This binding site poses a problem of mixed chemistry. Its surface is mostly helical, with hydrophobic side chains set among acids, bases and small polar groups, so a binder has to cover the oily patches while accommodating the charges beside them. The target is a bacterial GatB/YqeY domain-containing protein, and the binder is an 84-residue minibinder.

Target sequence: MLTKKTFEDALHDAMRQKDETAKNTYKILLSSIKMLEIEKGIIADDVIIQGILQKEIKMRRESINEFLKGDRSDLIKLAEIEIALLEKFLPVQMSEEDIKKAVADAIKETGALLPSDMGKVMKVLVPKLAGQASADRISSAVRSLLS

Starting binder sequence: MSERRERVVRKLEEIIKELKKYKVKTPKEALVILRDLIRRYAVDSSPEDLREMLKIVREAFPKLRSNPRAYLDFVEELLKALKA

Here is the predicted structure of the unmutated complex.
Amino acid sequence: MLTKKTFEDALHDAMRQKDETAKNTYKILLSSIKMLEIEKGIIADDVIIQGILQKEIKMRRESINEFLKGDRSDLIKLAEIEIALLEKFLPVQMSEEDIKKAVADAIKETGALLPSDMGKVMKVLVPKLAGQASADRISSAVRSLLS
Amino acid sequence: MSERRERVVRKLEEIIKELKKYKVKTPKEALVILRDLIRRYAVDSSPEDLREMLKIVREAFPKLRSNPRAYLDFVEELLKALKA
Repeated sequence: MLTKKTFEDALHDAMRQKDETAKNTYKILLSSIKMLEIEKGIIADDVIIQGILQKEIKMRRESINEFLKGDRSDLIKLAEIEIALLEKFLPVQMSEEDIKKAVADAIKETGALLPSDMGKVMKVLVPKLAGQASADRISSAVRSLLS
Repeated sequence: MSERRERVVRKLEEIIKELKKYKVKTPKEALVILRDLIRRYAVDSSPEDLREMLKIVREAFPKLRSNPRAYLDFVEELLKALKA
């Protein structure tokens, strides 16, 4: 069960170990949690924090694509370390093949035929795969199989 | 100038100094790194300080018009990152 305290403790541990990359990674994550809590007027629960983790991972993968264009292997290696640190807190993620299989099953079960049916497929899949695949990965697979 | 604005300007100066250490080659590299630096420094900042920081970045925007593409993309990406 993830809470804000989980990452406050991880930050303090990274500071004690003088692990600069982990320290900066957890500071950024805590900042993201803080901003969401203020914006929405809520306290982030386990599900919300898992969503933030997946978003932070996605942002770093997008940064890697940009760093590849500049041949910045140093920044790529750093971003890969940060992704690994964040992934430790998520359940094992479904492979793309397993996501596609789950999407195909949901399309068959809902009778979806057209891209306009994406909403009813997503209603079934998002809760079913929560924690194991981000909504972005699910929606991309649904869009791909319905096109 | 308010005490909040002075505090925020000092933080921005530290962030820019650290950004320069990365020796970025493109505006997009600078935006990615600056986004992370601002978010890292924001962990100890009040929401009000963070809003003031964003305001200062936006106010500096017109003064960078001599190279508008590099600086416009920079500020826009910064604003997107802080709203994400």

All structures and outcomes described here come from computation, and none has been measured in the laboratory.

At the start, the binder's helix 2 supplies most of the contacts, reaching from target N24 and I28 across to F67 and R72. The loop after it hydrogen bonds to target K34, and helix 3 rests against target M35 and I38. Each step makes a single replacement in the baseline, meaning the best design so far, and is judged against it.

## Step 1: K28Y

K28Y, in the binder's helix 2, is expected to enhance affinity. The lysine only lies against target E66, whereas the tyrosine keeps that contact and also packs against and hydrogen bonds to target S63. A broad ring tipped with a hydroxyl probably suits this polar surface. Elsewhere, binder V32 loses its packing on target F67, and binder R39 settles against target S31 and M35 but nears the positive R60. Y28 joins the baseline.

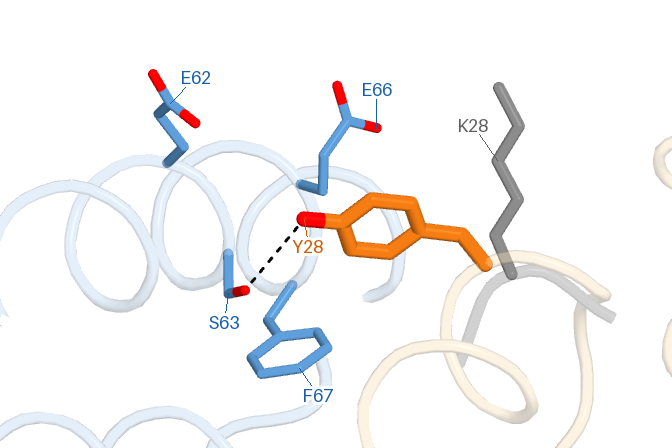
K28Y beside target S63, E66 and F67, with the old side chain in gray, the new one in orange and target residues in blue. Throughout, dashed lines are the polar contacts of just the one model drawn; the text goes by what most predictions agree on, which may be fewer bonds.

## Step 2: E29R

With E29R, also in helix 2, predicted binding is much weaker. The glutamate forms a salt bridge with target R72 and lies against F67, R72 and L75. The arginine variant cannot be placed on the target with confidence, plausibly because an attraction to R72 has become a repulsion. E29 stays.

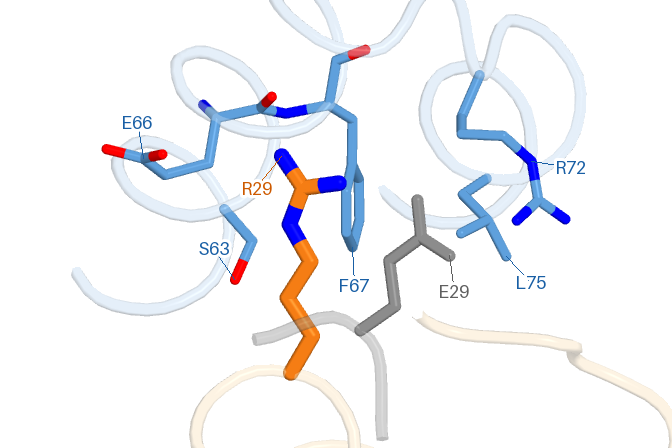
E29R, with the variant laid onto the earlier design's pose, near target F67, R72 and L75.

## Step 3: E29W

E29W makes the design far less likely to bind, by the model. Tryptophan could in principle cover target F67 and L75, but it is bulky and cannot form the salt bridge to R72, and again no reliable pose emerges. Both replacements here remove the negative charge, which suggests that this charge matters. The baseline keeps its glutamate.

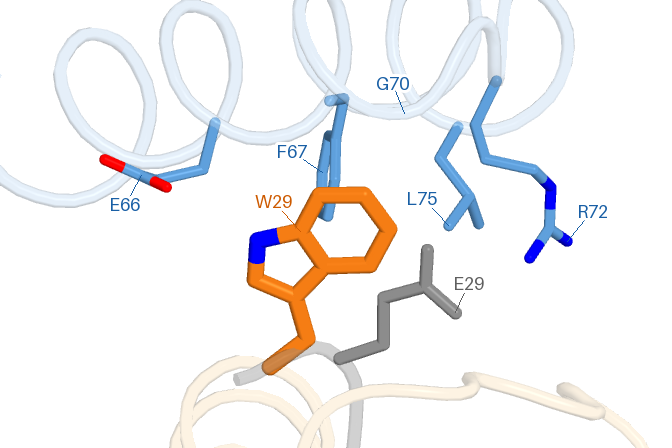
E29W near target F67, G70, R72 and L75.

## Step 4: R39K

Predicted binding is improved by R39K in helix 2. Like the arginine, the lysine packs against target I28, S31 and M35, hydrogen bonds to S32, shares a backbone hydrogen bond with S31 and forms a salt bridge with E56. What disappears is the close approach to target R60. The smaller charged group seems to keep the attraction while avoiding that repulsion, although binder D36 now sits near the like-charged target E56. K39 is carried forward.

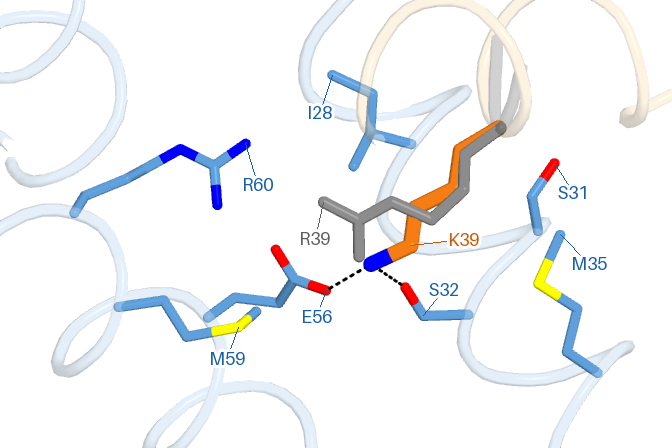
R39K among target I28, S31, S32, M35, E56 and R60.

## Step 5: V32I

V32I leaves predicted binding essentially unchanged. This helix 2 valine only grazes target S63 and F67, while the larger isoleucine packs against both and against E66. However, binder E29 loses contact with target L75, which may offset the gain. The baseline retains V32.

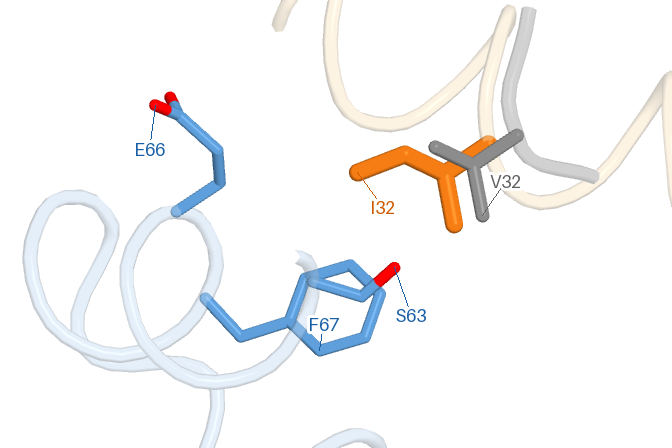
V32I facing target S63, E66 and F67.

## Step 6: D36P

D36P is expected to reduce affinity sharply. The aspartate lies near the acidic target E56 and E82, but it also packs against I28 and forms a salt bridge with R60. The proline variant has no trustworthy pose. Proline removes the charge and lacks the backbone NH that a helix needs, so either the lost salt bridge or a distorted helix 2 could be responsible. D36 remains.

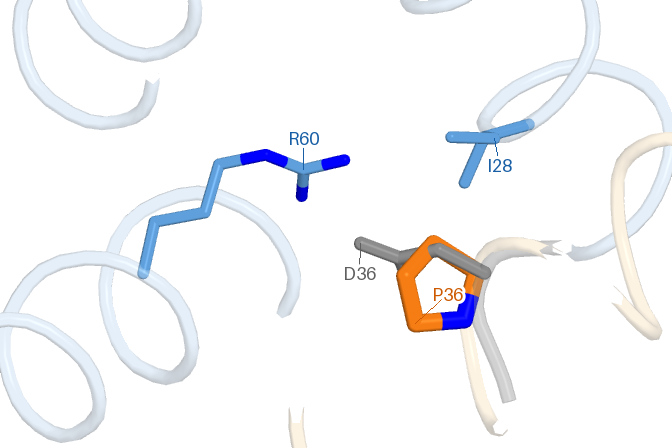
D36P near target I28 and R60.

## Step 7: L82F

For L82F, in the binder's helix 5, predicted binding is about the same. Neither side chain makes steady contact with the target, so the aromatic ring adds nothing evident to the interface. The replacement is not kept.

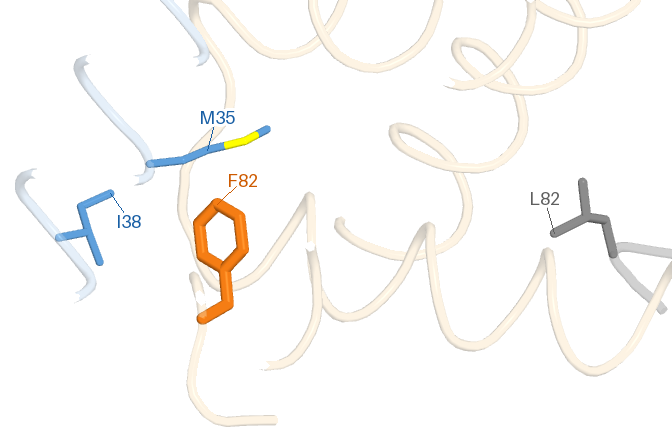
L82F, with the old binder laid onto the new pose, shown with target M35 and I38.

## Step 8: P47L

The model finds P47L, in helix 3, about as likely to bind as the baseline. Proline and leucine both rest on target I38, and the leucine finds no further partner. Either nonpolar side chain appears adequate, and P47 stays.

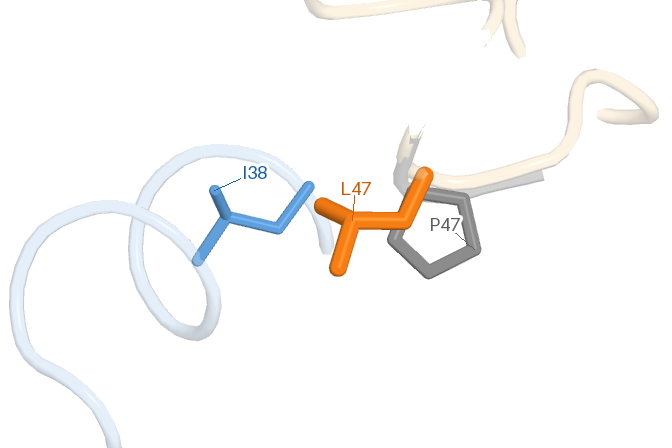
P47L against target I38.

## Step 9: L54V

L54V has no appreciable effect on predicted binding. The helix 3 leucine just brushes target M35, and the shorter valine makes no steady contact. So light a touch probably contributes little. The baseline keeps L54.

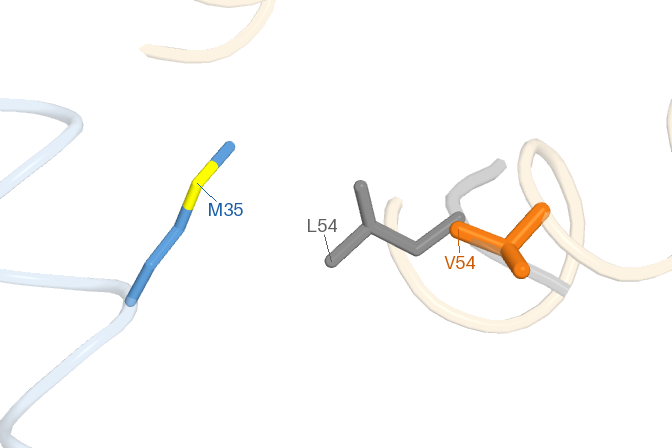
L54V near target M35.

## Step 10: R40I

Predicted binding is stronger with R40I, late in helix 2. The arginine hydrogen bonds to target N24 and packs against N24 and I28; the isoleucine keeps only the packing. A compact hydrophobic group may be a better neighbor for I28 than a long, charged one.

The effect also spreads. Backbone hydrogen bonds from binder A42 to target K34 and from binder V43 to target S31 are lost, while helix 3 gains packing: binder P47, L50 and R51 meet target K34, S31 and M35, respectively. This closer fit may supply part of the benefit. I40 enters the baseline.

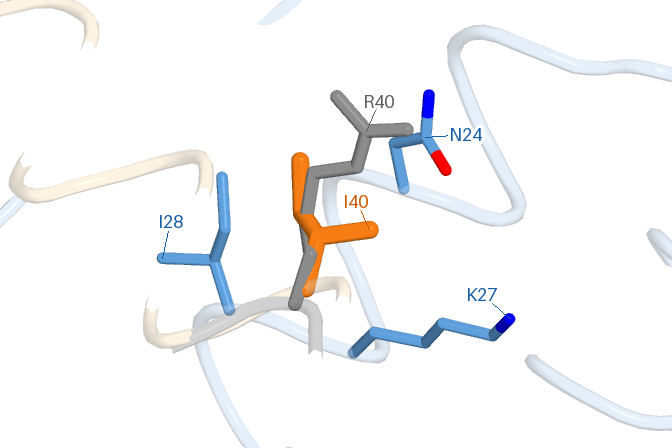
R40I beside target N24, K27 and I28.

## Step 11: V43R

V43R, in the loop after helix 2, greatly reduces predicted binding. Both residues pack against target K27 and share a backbone hydrogen bond with K34, but the pose shifts and the helix 3 contacts gained in step 10 are lost. A long, positive side chain near these target lysines may push the binder out of position. V43 is retained.

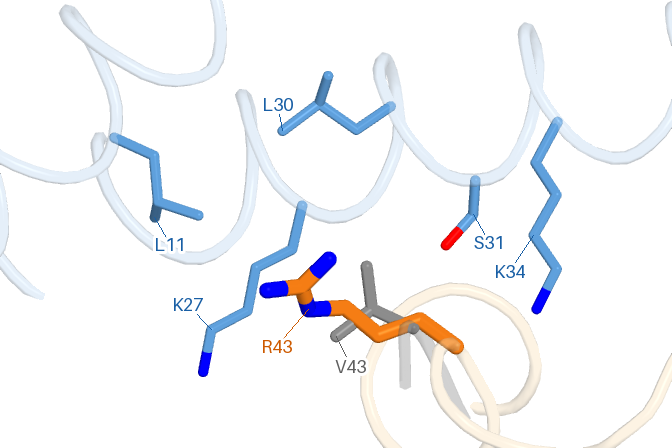
V43R among target K27, L30, S31 and K34.

## Step 12: L82F

Tried on the baseline that now carries I40, L82F makes predicted binding weaker. As in step 7, neither residue has a steady target contact, so the contacts do not explain the result. L82 stays.

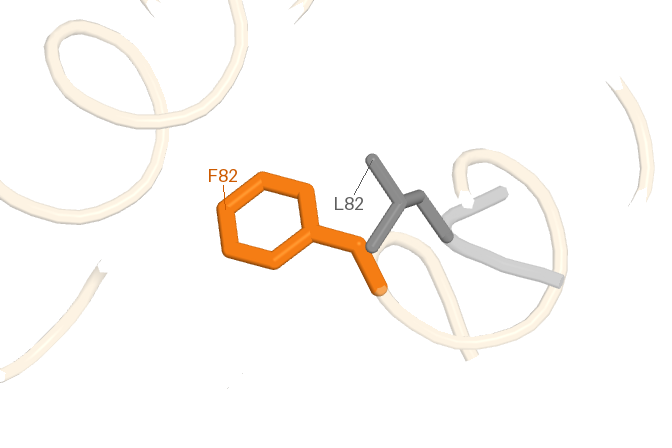
L82F, with no target residue close enough to be drawn.

## Step 13: A84Q

Predicted binding is effectively unchanged by A84Q at the binder's C-terminus. Neither alanine nor glutamine engages the target steadily, so the added amide has no evident partner there. The baseline keeps A84.

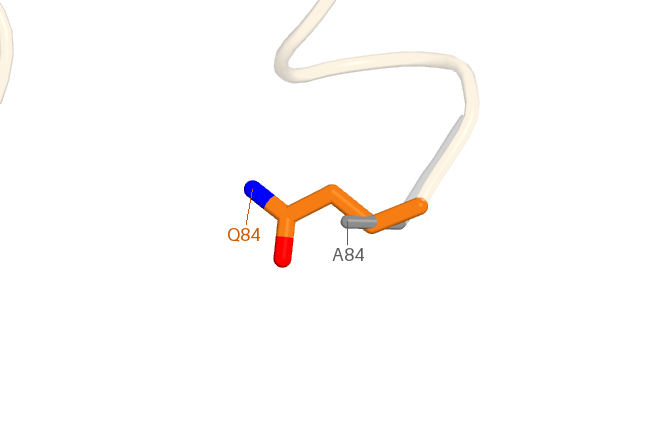
A84Q, with no target residue near enough to appear.

## Step 14: K39I

After K39I, the design is much less likely to bind, by the model. The lysine's hydrocarbon stem packs against target I28, S31 and M35, while its charged tip can reach S32 and E56. Isoleucine offers only hydrocarbon, and the variant yields no dependable pose. Since arginine and lysine both make the hydrogen bond and salt bridge, their loss is a likely cause. K39 remains.

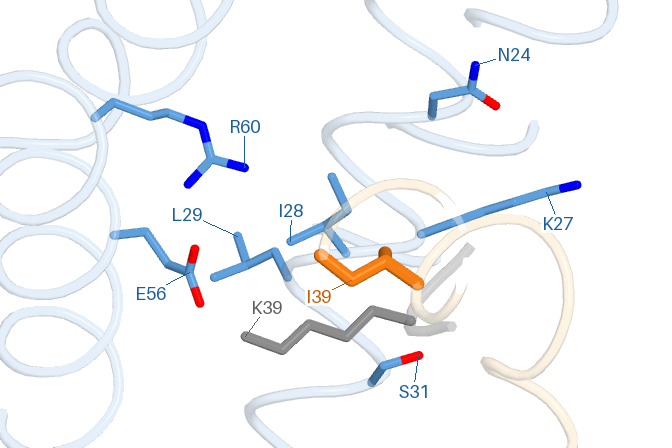
K39I, with the variant laid onto the earlier design's pose, near target I28, S31, E56 and R60.

## Step 15: V32I

On the present baseline, V32I is expected to enhance affinity. The valine packs only against target F67, whereas the isoleucine also reaches S63 and E66, and binder K23 gains a backbone hydrogen bond to target R72. The isoleucine has the same partners as in step 5, but this time no contact is lost elsewhere. The two baselines differ only by R40I, which suggests that the value of the extra packing depends on how the rest of the binder sits. I32 is adopted.

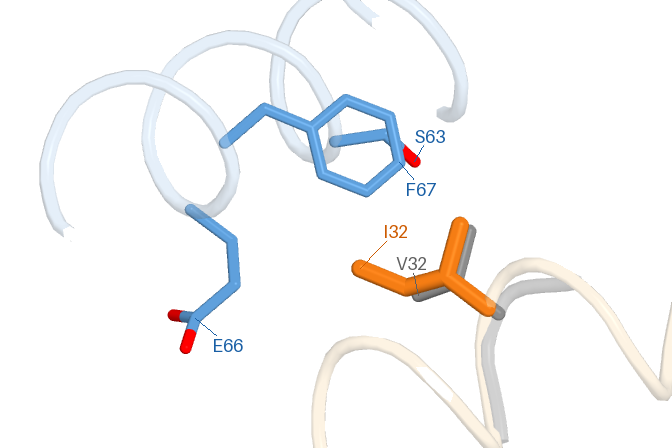
V32I alongside target S63, E66 and F67.

## Step 16: E48R

E48R, in helix 3, makes little difference to predicted binding. The glutamate lies against target I38, and the arginine has no steady contact. Neither that packing nor the sign of the charge seems important here, and E48 stays.

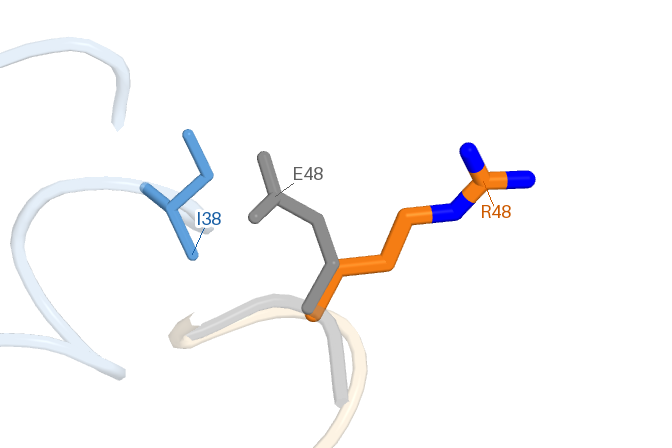
E48R near target I38.

## What this target wants

The best design is K28Y+V32I+R39K+R40I. Its predicted binding is far stronger than that of the starting design, and its interface is modelled with confidence.

Final binder sequence: MSERRERVVRKLEEIIKELKKYKVKTPYEALIILRDLIKIYAVDSSPEDLREMLKIVREAFPKLRSNPRAYLDFVEELLKALKA

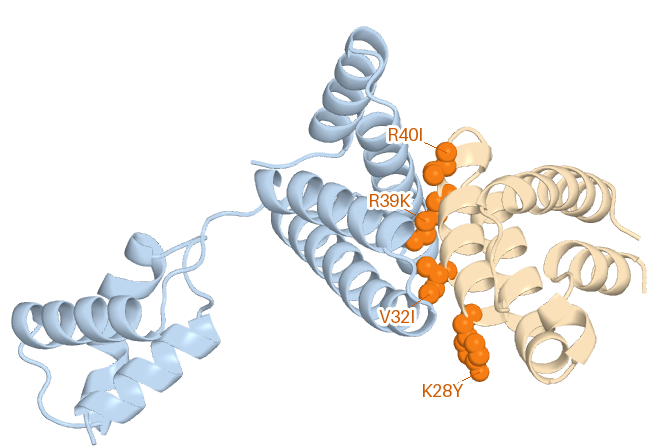
The whole final complex, with the target in pale blue, the binder in pale orange and the side chains that differ from the start as orange spheres.

The predictions favor an interface carried by helix 2, with charges matched to their partners: binder E29 to target R72, D36 to R60, and K39 to E56. At position 39, lysine is preferred to arginine, apparently because it stays clear of target R60.

Around these charges, the predictions favor close packing. Tyrosine at binder position 28 lies against target E66, although its hydrogen bond to S63 is absent from the final model. Isoleucine at 40 covers target N24 and I28, and with it in place, isoleucine at 32 helps, spanning S63, E66 and F67. Valine suits position 43, where the loop's backbone holds target K34. Helix 3 adds packing on target M35 and I38 and tolerates the replacements tried at 47, 48 and 54, while those near the C-terminus offer no gain.

By the model, the things to avoid are giving up the acid at 29, putting proline at 36, replacing the positive charge at 39 with a purely hydrophobic group, and placing arginine at 43 beside the target's lysines.